# Mutating a minibinder against a MarR family regulator

The target was a DNA-binding transcriptional regulator of the MarR family, from Actinomycetes.

Target sequence: MVHRLDGRATWLVGRAHLRSHGLLQEAFAAAGARPYHYRLLAALEESGPLSQAELGRAAGLDRGDVTRSLDVLGGSGLILREPDPADRKRNRVSITRAGRAELYRLDAVLTEVQERFLAPLSAGERAVFLGLVARLARDPEGAREA

Starting binder sequence: MSPEVRRAFEKLLASSNKAQVRKFIKILDKVAKREDIETPEELVREMNKEIDKTGGADSLRELVLATARASKDLDELIYKLYRYLRRALRLAPR

Computed backbone of the complex, before any changes:
Amino acid sequence: MVHRLDGRATWLVGRAHLRSHGLLQEAFAAAGARPYHYRLLAALEESGPLSQAELGRAAGLDRGDVTRSLDVLGGSGLILREPDPADRKRNRVSITRAGRAELYRLDAVLTEVQERFLAPLSAGERAVFLGLVARLARDPEGAREA
Amino acid sequence: MSPEVRRAFEKLLASSNKAQVRKFIKILDKVAKREDIETPEELVREMNKEIDKTGGADSLRELVLATARASKDLDELIYKLYRYLRRALRLAPR
């Protein structure tokens, strides 16, 4: 083990990320779901009906991944595609009751992952950690506008 | 958790192993995804029917009812039930 890196924040964050990522992959696999599907359902629940392009931007997915994911989610009854009332040449995508139930199921899975990831930290330490990491993750331009 | 929900949760945890809790989650999955359910009262009723058909536990019935009483609407009820059953799955013995 290279001990010179033990005090380097960028190294430590990278190692914590690998642990977090592994827990997330394990949990989604065990839940029979994909993170892409969660992100699409979350975007629809938050924003209401969206076009495929808007979904791609909201979920951070390219067009092919959105299309394939929507085919799966639609086939499972979790989303609905309908002609856009404002432009009948385009479809809009909405979440169904089953889609909201699936989102809530996966929210519960993510809560469990967060508990496992943060288990080494006390309740007070978790609050400090979240605040600090949020500041580090924030867009510097957005932070300076305040 | 309300006191009623906590009592029901603890009873479910004391009487269930992980395999049983997985069955409870499967029951919730089946019922909560139905589009014809619109109210907490309807969810309770349909959950009870599914519990009866599968030989499910009175502890699940009690948790569903207690949680419905502590929930403002159907979405909150479904959200809380998933949270509670996933917690039980984590804590239950094998």

Nothing was measured in a lab: all structures and effects on binding were a model's predictions.

## Trial 1: Glycine in place of Ala88

Glycine in place of Ala88, in the binder's fifth helix, was predicted to be tolerated. Neither residue made steady contact with the target, so the missing methyl group probably mattered little to the interface. The starting design remained the current lead.

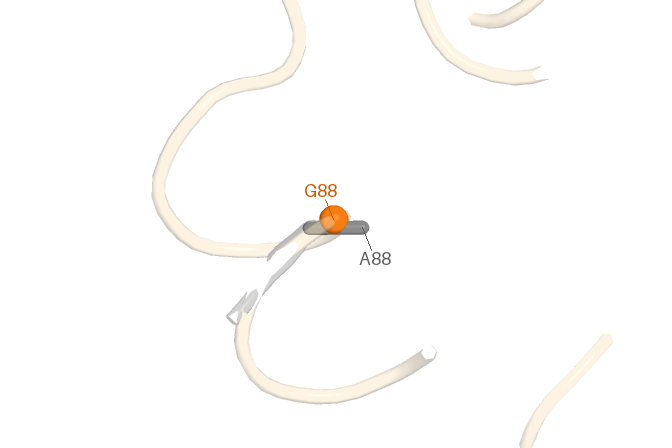
Glycine in place of Ala88, with the old side chain gray and the new residue orange; target residues, blue in other close-ups, are too distant to appear. Throughout, dashed lines are the polar contacts of just the one model drawn; the text goes by what most predictions agree on, which may be fewer bonds.

## Trial 2: Arginine in place of Tyr79

Arginine in place of Tyr79, also in helix 5, was predicted to be highly advantageous. Both side chains rested against the target's Tyr104, but the binder shifted its position. Its Arg22 gained packing and a salt bridge with target Glu112, while its Asp29 approached the similarly charged target Glu102. Binder Arg86 lost its bridge to Glu112, and binder Asp75 came away from Tyr104.

The benefit may have come from this rearrangement as a whole. The variant became the current lead.

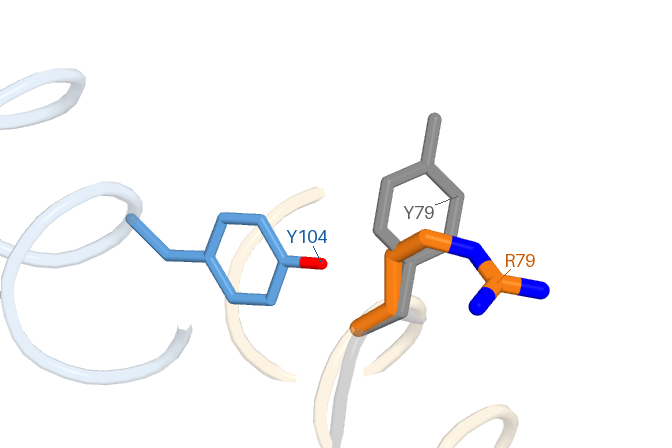
Arginine in place of Tyr79, beside target Tyr104.

## Trial 3: Glutamate in place of Ala32

In helix 2, glutamate in place of Ala32 was predicted to be severely damaging. Alanine had only grazed the target's Arg97 and Ala101, and with glutamate the binder could not be placed reliably. There may have been too little room for a longer, charged side chain.

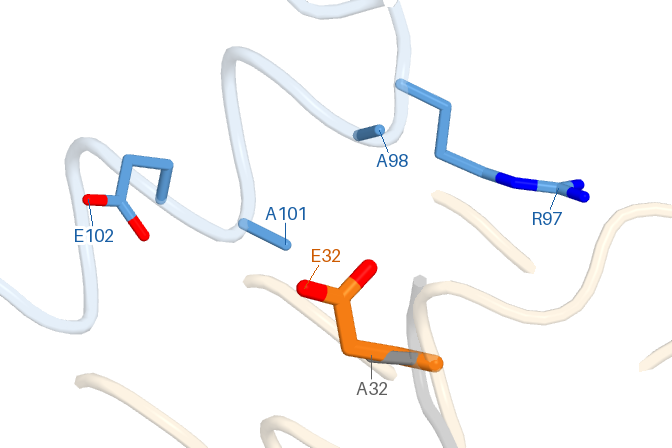
Glutamate in place of Ala32, with target Arg97, Ala98, Ala101 and Glu102.

## Trial 4: Proline in place of Arg79

Proline in place of Arg79 was predicted to be very damaging. Arginine had lain against target Tyr104, whereas the variant had no convincing bound arrangement. Proline lacks the backbone hydrogen needed for helical hydrogen bonding, so it plausibly distorted helix 5.

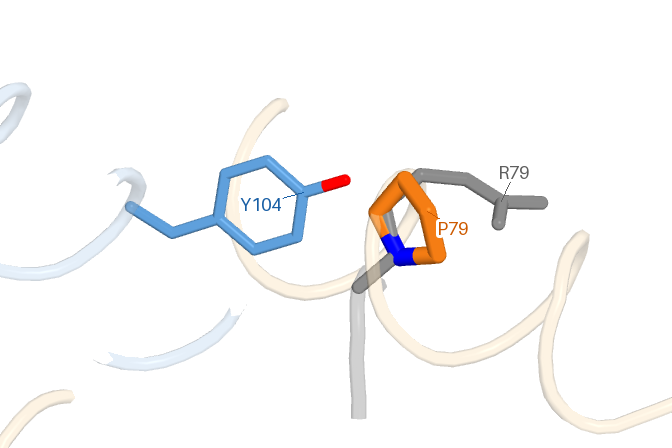
Proline in place of Arg79, next to target Tyr104.

## Trial 5: Glutamate in place of Lys33

The prediction for glutamate in place of Lys33, in helix 2, was strongly damaging. Lysine had packed against the target's Ala98, Ala101 and Glu102, forming a salt bridge with the last despite the nearby positive charge of target Arg105. No dependable pose emerged after the charge reversal, perhaps because attraction to Glu102 had turned into repulsion.

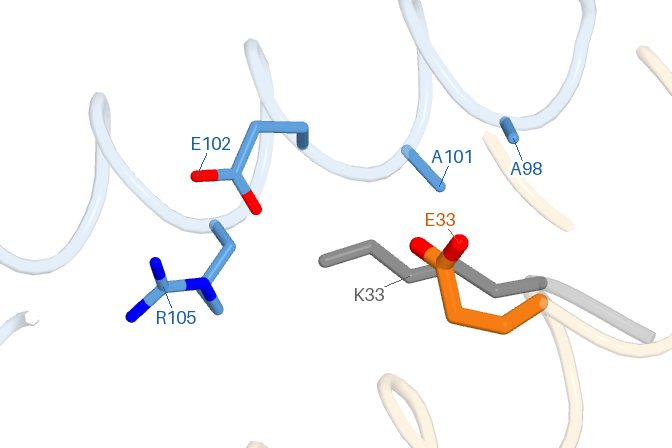
Glutamate in place of Lys33, with target Ala98, Ala101, Glu102 and Arg105.

## Trial 6: Isoleucine in place of Tyr82

Isoleucine in place of Tyr82 was predicted to be highly damaging. From helix 5, the tyrosine had covered the target's Ala101, Tyr104 and Arg105, and without it the binder's placement became uncertain. A shorter, branched side chain probably could not span the same surface as the broad ring.

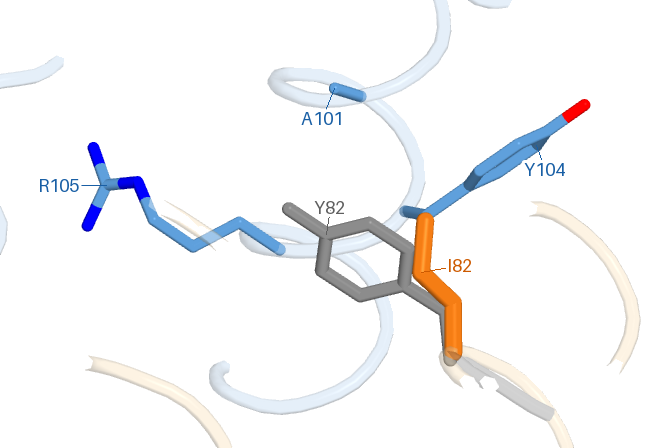
Isoleucine in place of Tyr82, with target Ala101, Tyr104 and Arg105.

## Trial 7: Asparagine in place of Leu89

Farther along helix 5, asparagine in place of Leu89 came out as severely damaging in the prediction. Leucine had sat against the target's Ala108 and Glu112, but the variant found no reliable fit. Asparagine is polar and less suited to helices, and either property could have contributed.

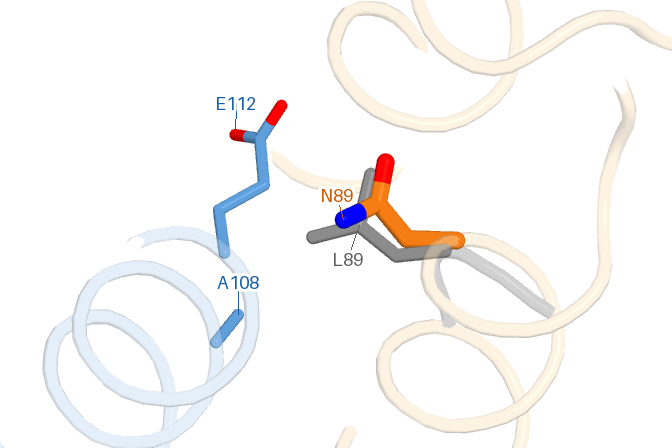
Asparagine in place of Leu89, near target Ala108 and Glu112.

## Trial 8: Alanine in place of Asp29

Alanine in place of Asp29, in helix 2, was predicted to be very damaging. Although close to the negative target Glu102, the aspartate had packed against target Arg105 and formed a salt bridge with it. Alanine left the bound arrangement in doubt, suggesting that this pairing outweighed the repulsion.

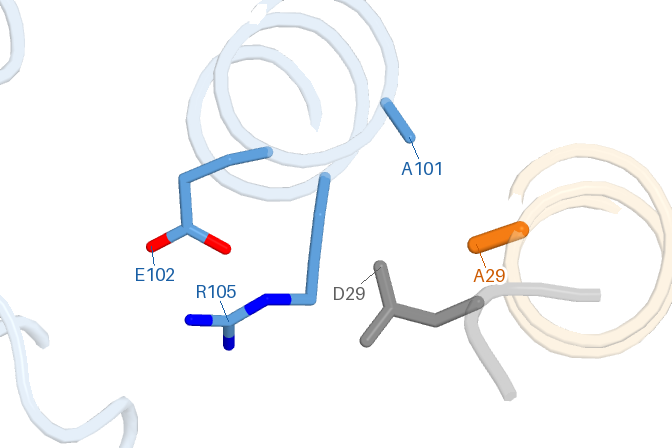
Alanine in place of Asp29, with target Ala101, Glu102 and Arg105.

## Trial 9: Glycine in place of Glu35

Glycine in place of Glu35, in the loop after helix 2, was predicted to be advantageous. Glutamate had merely brushed target Arg97, and glycine made no lasting contact, so the contacts did not explain the gain. The mutation was carried into the current lead alongside Arg79.

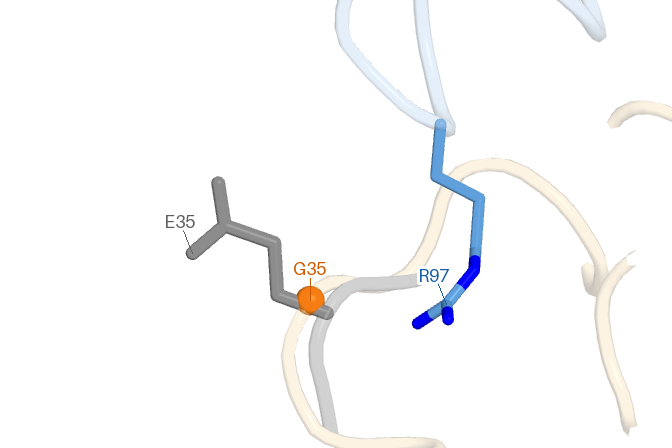
Glycine in place of Glu35, near target Arg97.

## Trial 10: Tyrosine in place of Arg86

Back in helix 5, tyrosine in place of Arg86 was predicted to be strongly advantageous. Arginine had contacted the target's Asp107, Ala108 and Thr111, with a salt bridge to Asp107. Tyrosine instead lay against the target's Arg105, Ala108 and Val109 and hydrogen-bonded to Arg105. A ring with a polar tip seemed well suited to this patch of nonpolar side chains beside an arginine.

The binder also shifted. Its Asp75 regained target Tyr104, its Ile78 met target Ala101, and its Arg90 formed a salt bridge with target Glu112 as its Arg22 lost one. Binder Asp29 moved away from Glu102 and stopped packing against Arg105. This variant became the current lead.

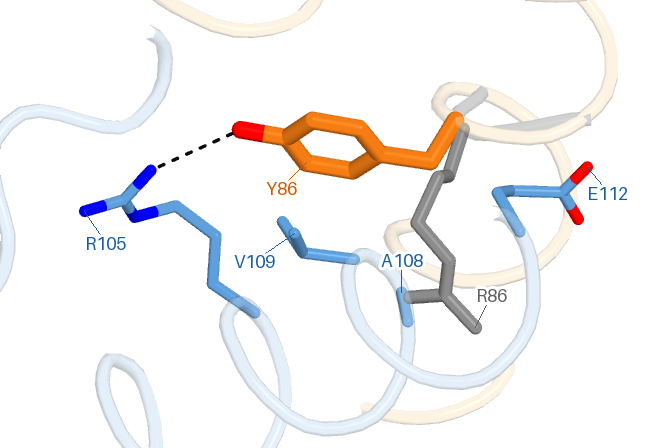
Tyrosine in place of Arg86, with target Arg105, Ala108, Val109 and Glu112.

## Trial 11: Isoleucine in place of Arg79

Isoleucine in place of Arg79 was predicted to be tolerated. It kept the packing against target Tyr104, to which binder Asp75 gained a hydrogen bond, while binder Ile78 and Tyr82 lost touch with target Ala101. A positive charge at position 79 thus appeared unnecessary in this background. With no clear gain, the current lead kept arginine.

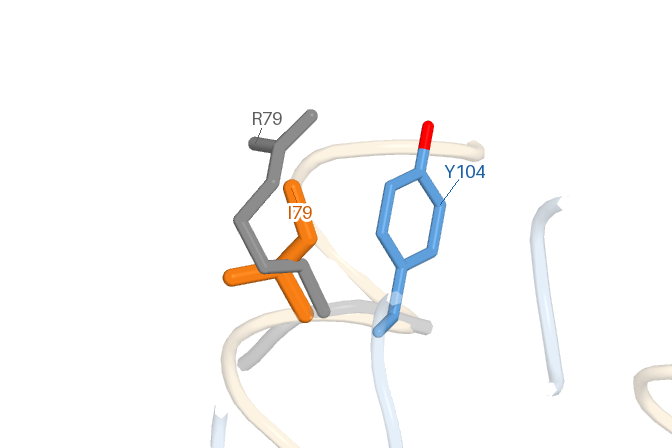
Isoleucine in place of Arg79, beside target Tyr104.

## Trial 12: Tyrosine in place of Ala32

Tyrosine in place of Ala32 was predicted to be highly damaging. Where alanine had made only glancing contact, the ring pressed against target Arg97 and Ala101. Arg97 also gained a hydrogen bond with the tyrosine and a salt bridge with binder Glu38.

However, the binder's Lys33, Asp75 and Ile78 lost their packing against the target's Ala98, Tyr104 and Ala101, respectively. Together with the glutamate result, this suggested that bulk at position 32 disturbed the wider fit.

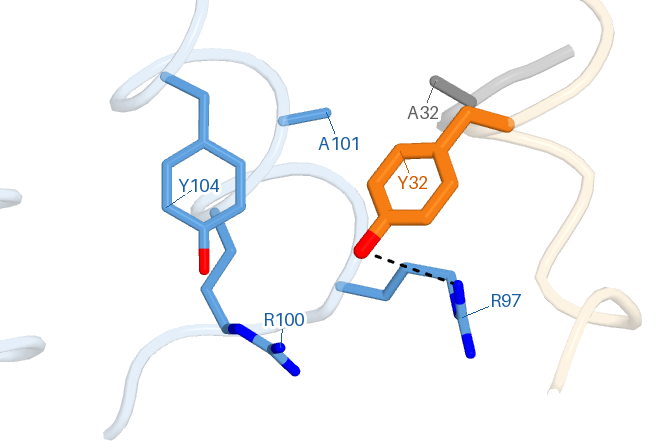
Tyrosine in place of Ala32, with target Arg97, Arg100, Ala101 and Tyr104.

## Trial 13: Phenylalanine in place of Ile78

A severely damaging effect was predicted for phenylalanine in place of Ile78, in helix 5. Isoleucine had touched the target's Ala101 and Tyr104, but phenylalanine kept only Tyr104. Binder Lys33 also lost its packing against target Ala98, Ala101 and Glu102, as though the larger ring had propped helix 2 away from the surface.

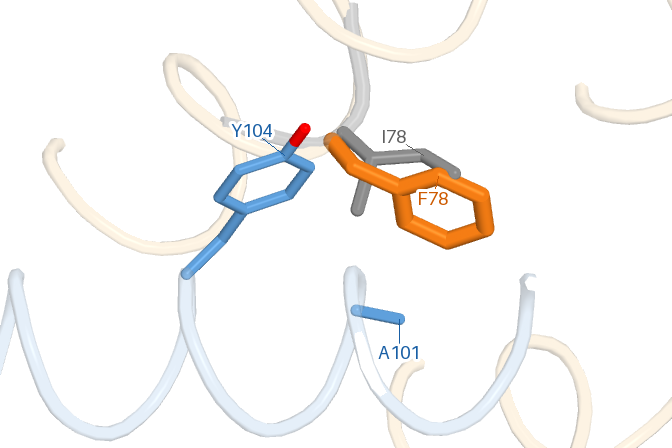
Phenylalanine in place of Ile78, with target Ala101 and Tyr104.

## Trial 14: Valine in place of Arg34

In the loop, valine in place of Arg34 was predicted to be tolerated. A faint contact with target Arg97 gave way to backbone hydrogen bonds linking binder Val34 and Ala32 to that residue. These brought no clear advantage, and the current lead stayed as it was.

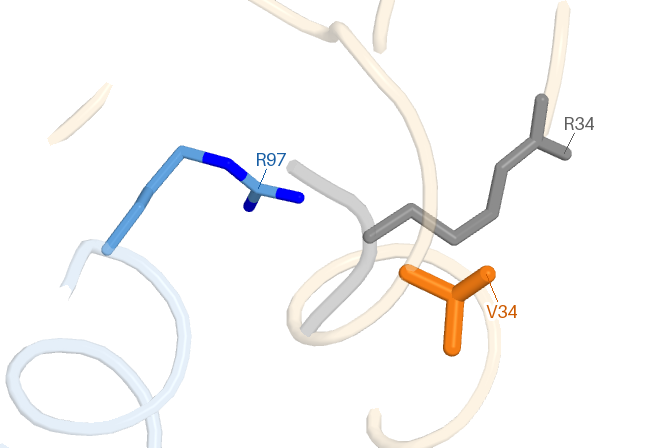
Valine in place of Arg34, near target Arg97.

## Trial 15: Tryptophan in place of Glu38

Tryptophan in place of Glu38 was predicted to be tolerated, leaving the current lead unchanged. The loop glutamate had only skimmed target Arg97, and the large ring found no steady partner on the target, so there was apparently little to lose or gain.

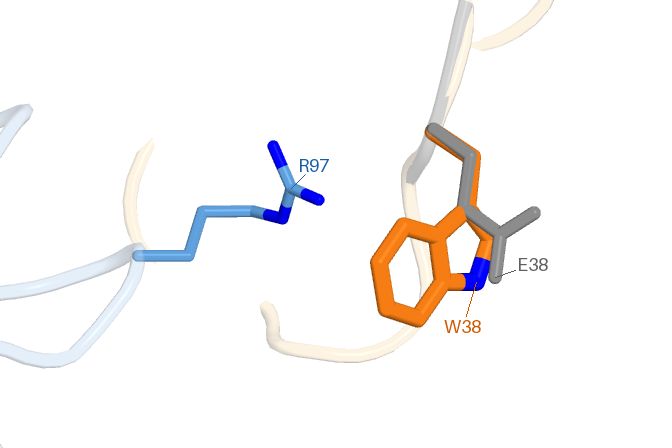
Tryptophan in place of Glu38, with target Arg97.

## Trial 16: Tyrosine in place of Glu38

The prediction for tyrosine in place of Glu38 was essentially neutral, and the mutation was not kept. Like tryptophan, this smaller aromatic residue gave up the light touch on target Arg97 without establishing a contact of its own.

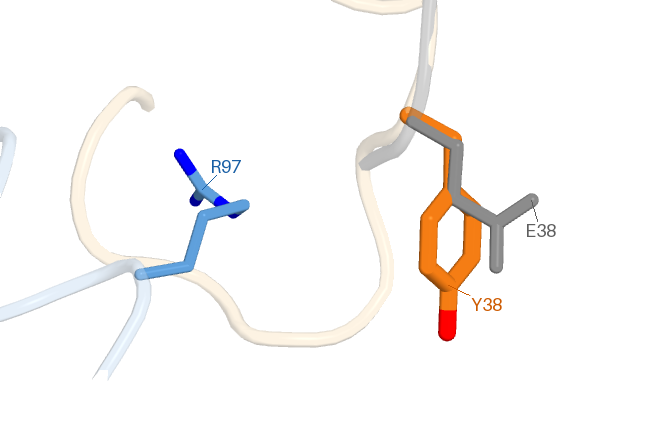
Tyrosine in place of Glu38, with target Arg97.

## Trial 17: Proline in place of Asp75

Proline in place of Asp75 was predicted to be tolerated. It still leaned on target Tyr104, although the salt bridge to target Arg100 disappeared and binder Ile78 came off target Ala101. Unlike position 79, this site probably lay near enough to the start of helix 5 to accommodate proline. The current lead retained aspartate.

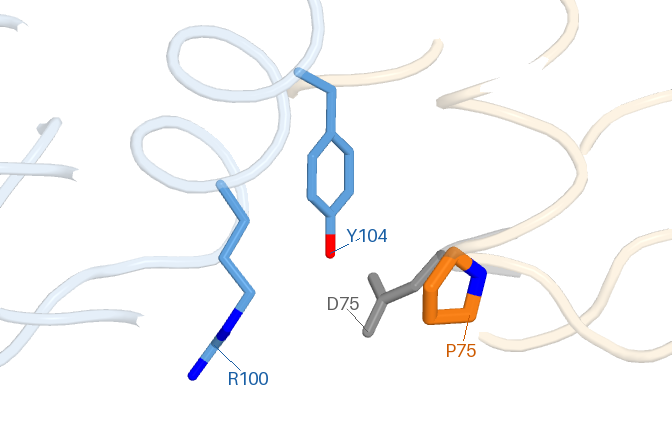
Proline in place of Asp75, with target Arg100 and Tyr104.

## Trial 18: Tyrosine in place of Gly35

Tyrosine in place of Gly35 was tolerated in the prediction but did not displace the current lead. Glycine by then lightly touched target Arg97, and tyrosine did no more. The earlier gain at this loop position may therefore have owed more to removing glutamate than to glycine's flexibility.

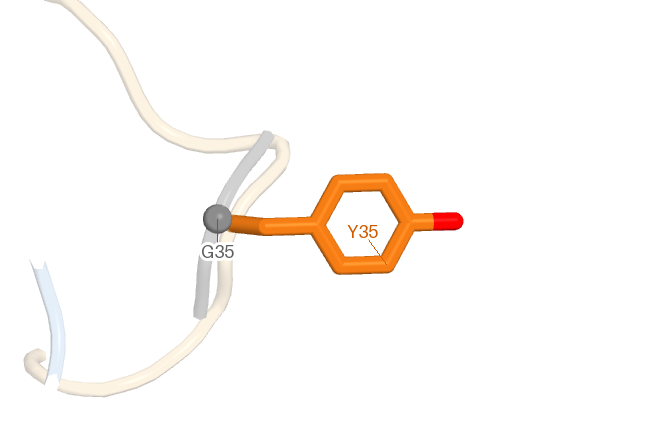
Tyrosine in place of Gly35, with no target residue close enough to be drawn.

## Trial 19: Glycine in place of Glu38

Glycine in place of Glu38 was predicted to be tolerated and was not carried forward. The marginal contact with target Arg97 vanished, as it had with both aromatic residues, suggesting that this side chain contributed little to the interface.

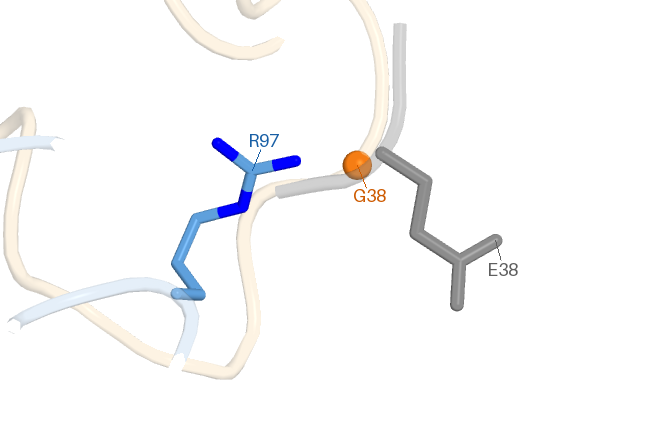
Glycine in place of Glu38, with target Arg97.

## The final design

The best design overall came from trial 10, with arginine in place of Tyr79, glycine in place of Glu35 and tyrosine in place of Arg86. Together, these mutations were predicted to be highly advantageous over the start, and the interface was modelled with confidence.

Final binder sequence: MSPEVRRAFEKLLASSNKAQVRKFIKILDKVAKRGDIETPEELVREMNKEIDKTGGADSLRELVLATARASKDLDELIRKLYRYLYRALRLAPR

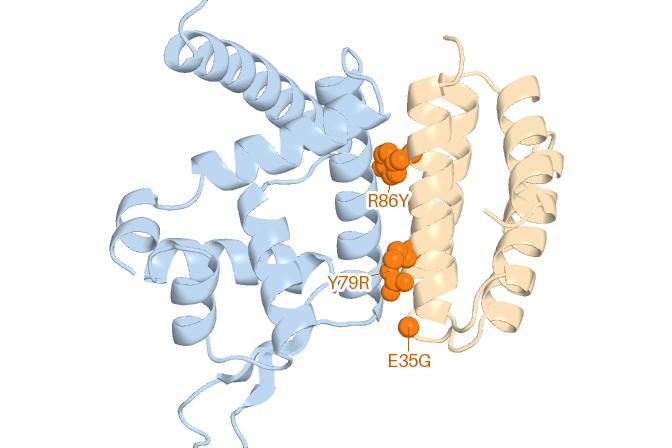
The final complex, with the target pale blue, the binder pale orange and the side chains that differ from the start as orange spheres.

## What this target wants from a binder

The predictions favored a binder that laid helix 5 along the target's helical surface from Arg97 to Arg116. At the center, they preferred the binder's compact Ile78 and aromatic Tyr82 over target Ala101 and Tyr104, with binder Tyr86 covering target Arg105, Ala108 and Val109. At binder position 79, arginine did much better than tyrosine, and isoleucine later matched arginine.

From helix 2, the predictions favored a small residue at position 32 and a positive Lys33 opposite target Glu102. The binder's acidic Asp29 and, in helix 5, nonpolar Leu89 also mattered, though both were tested before the pose shifted in trial 10. At the edges, binder Leu74 and the Ile37 backbone met target Arg97, while binder Arg87 and Arg90 met target Glu112, but no trial tested these positions.

The changes to avoid in the binder, according to the predictions, were extra bulk at 32 or 78, a negative charge at 33, loss of the ring at 82 and proline at 79. Glutamate was also best removed from 35, whereas positions 34, 38, 75 and 88 accepted every replacement tried.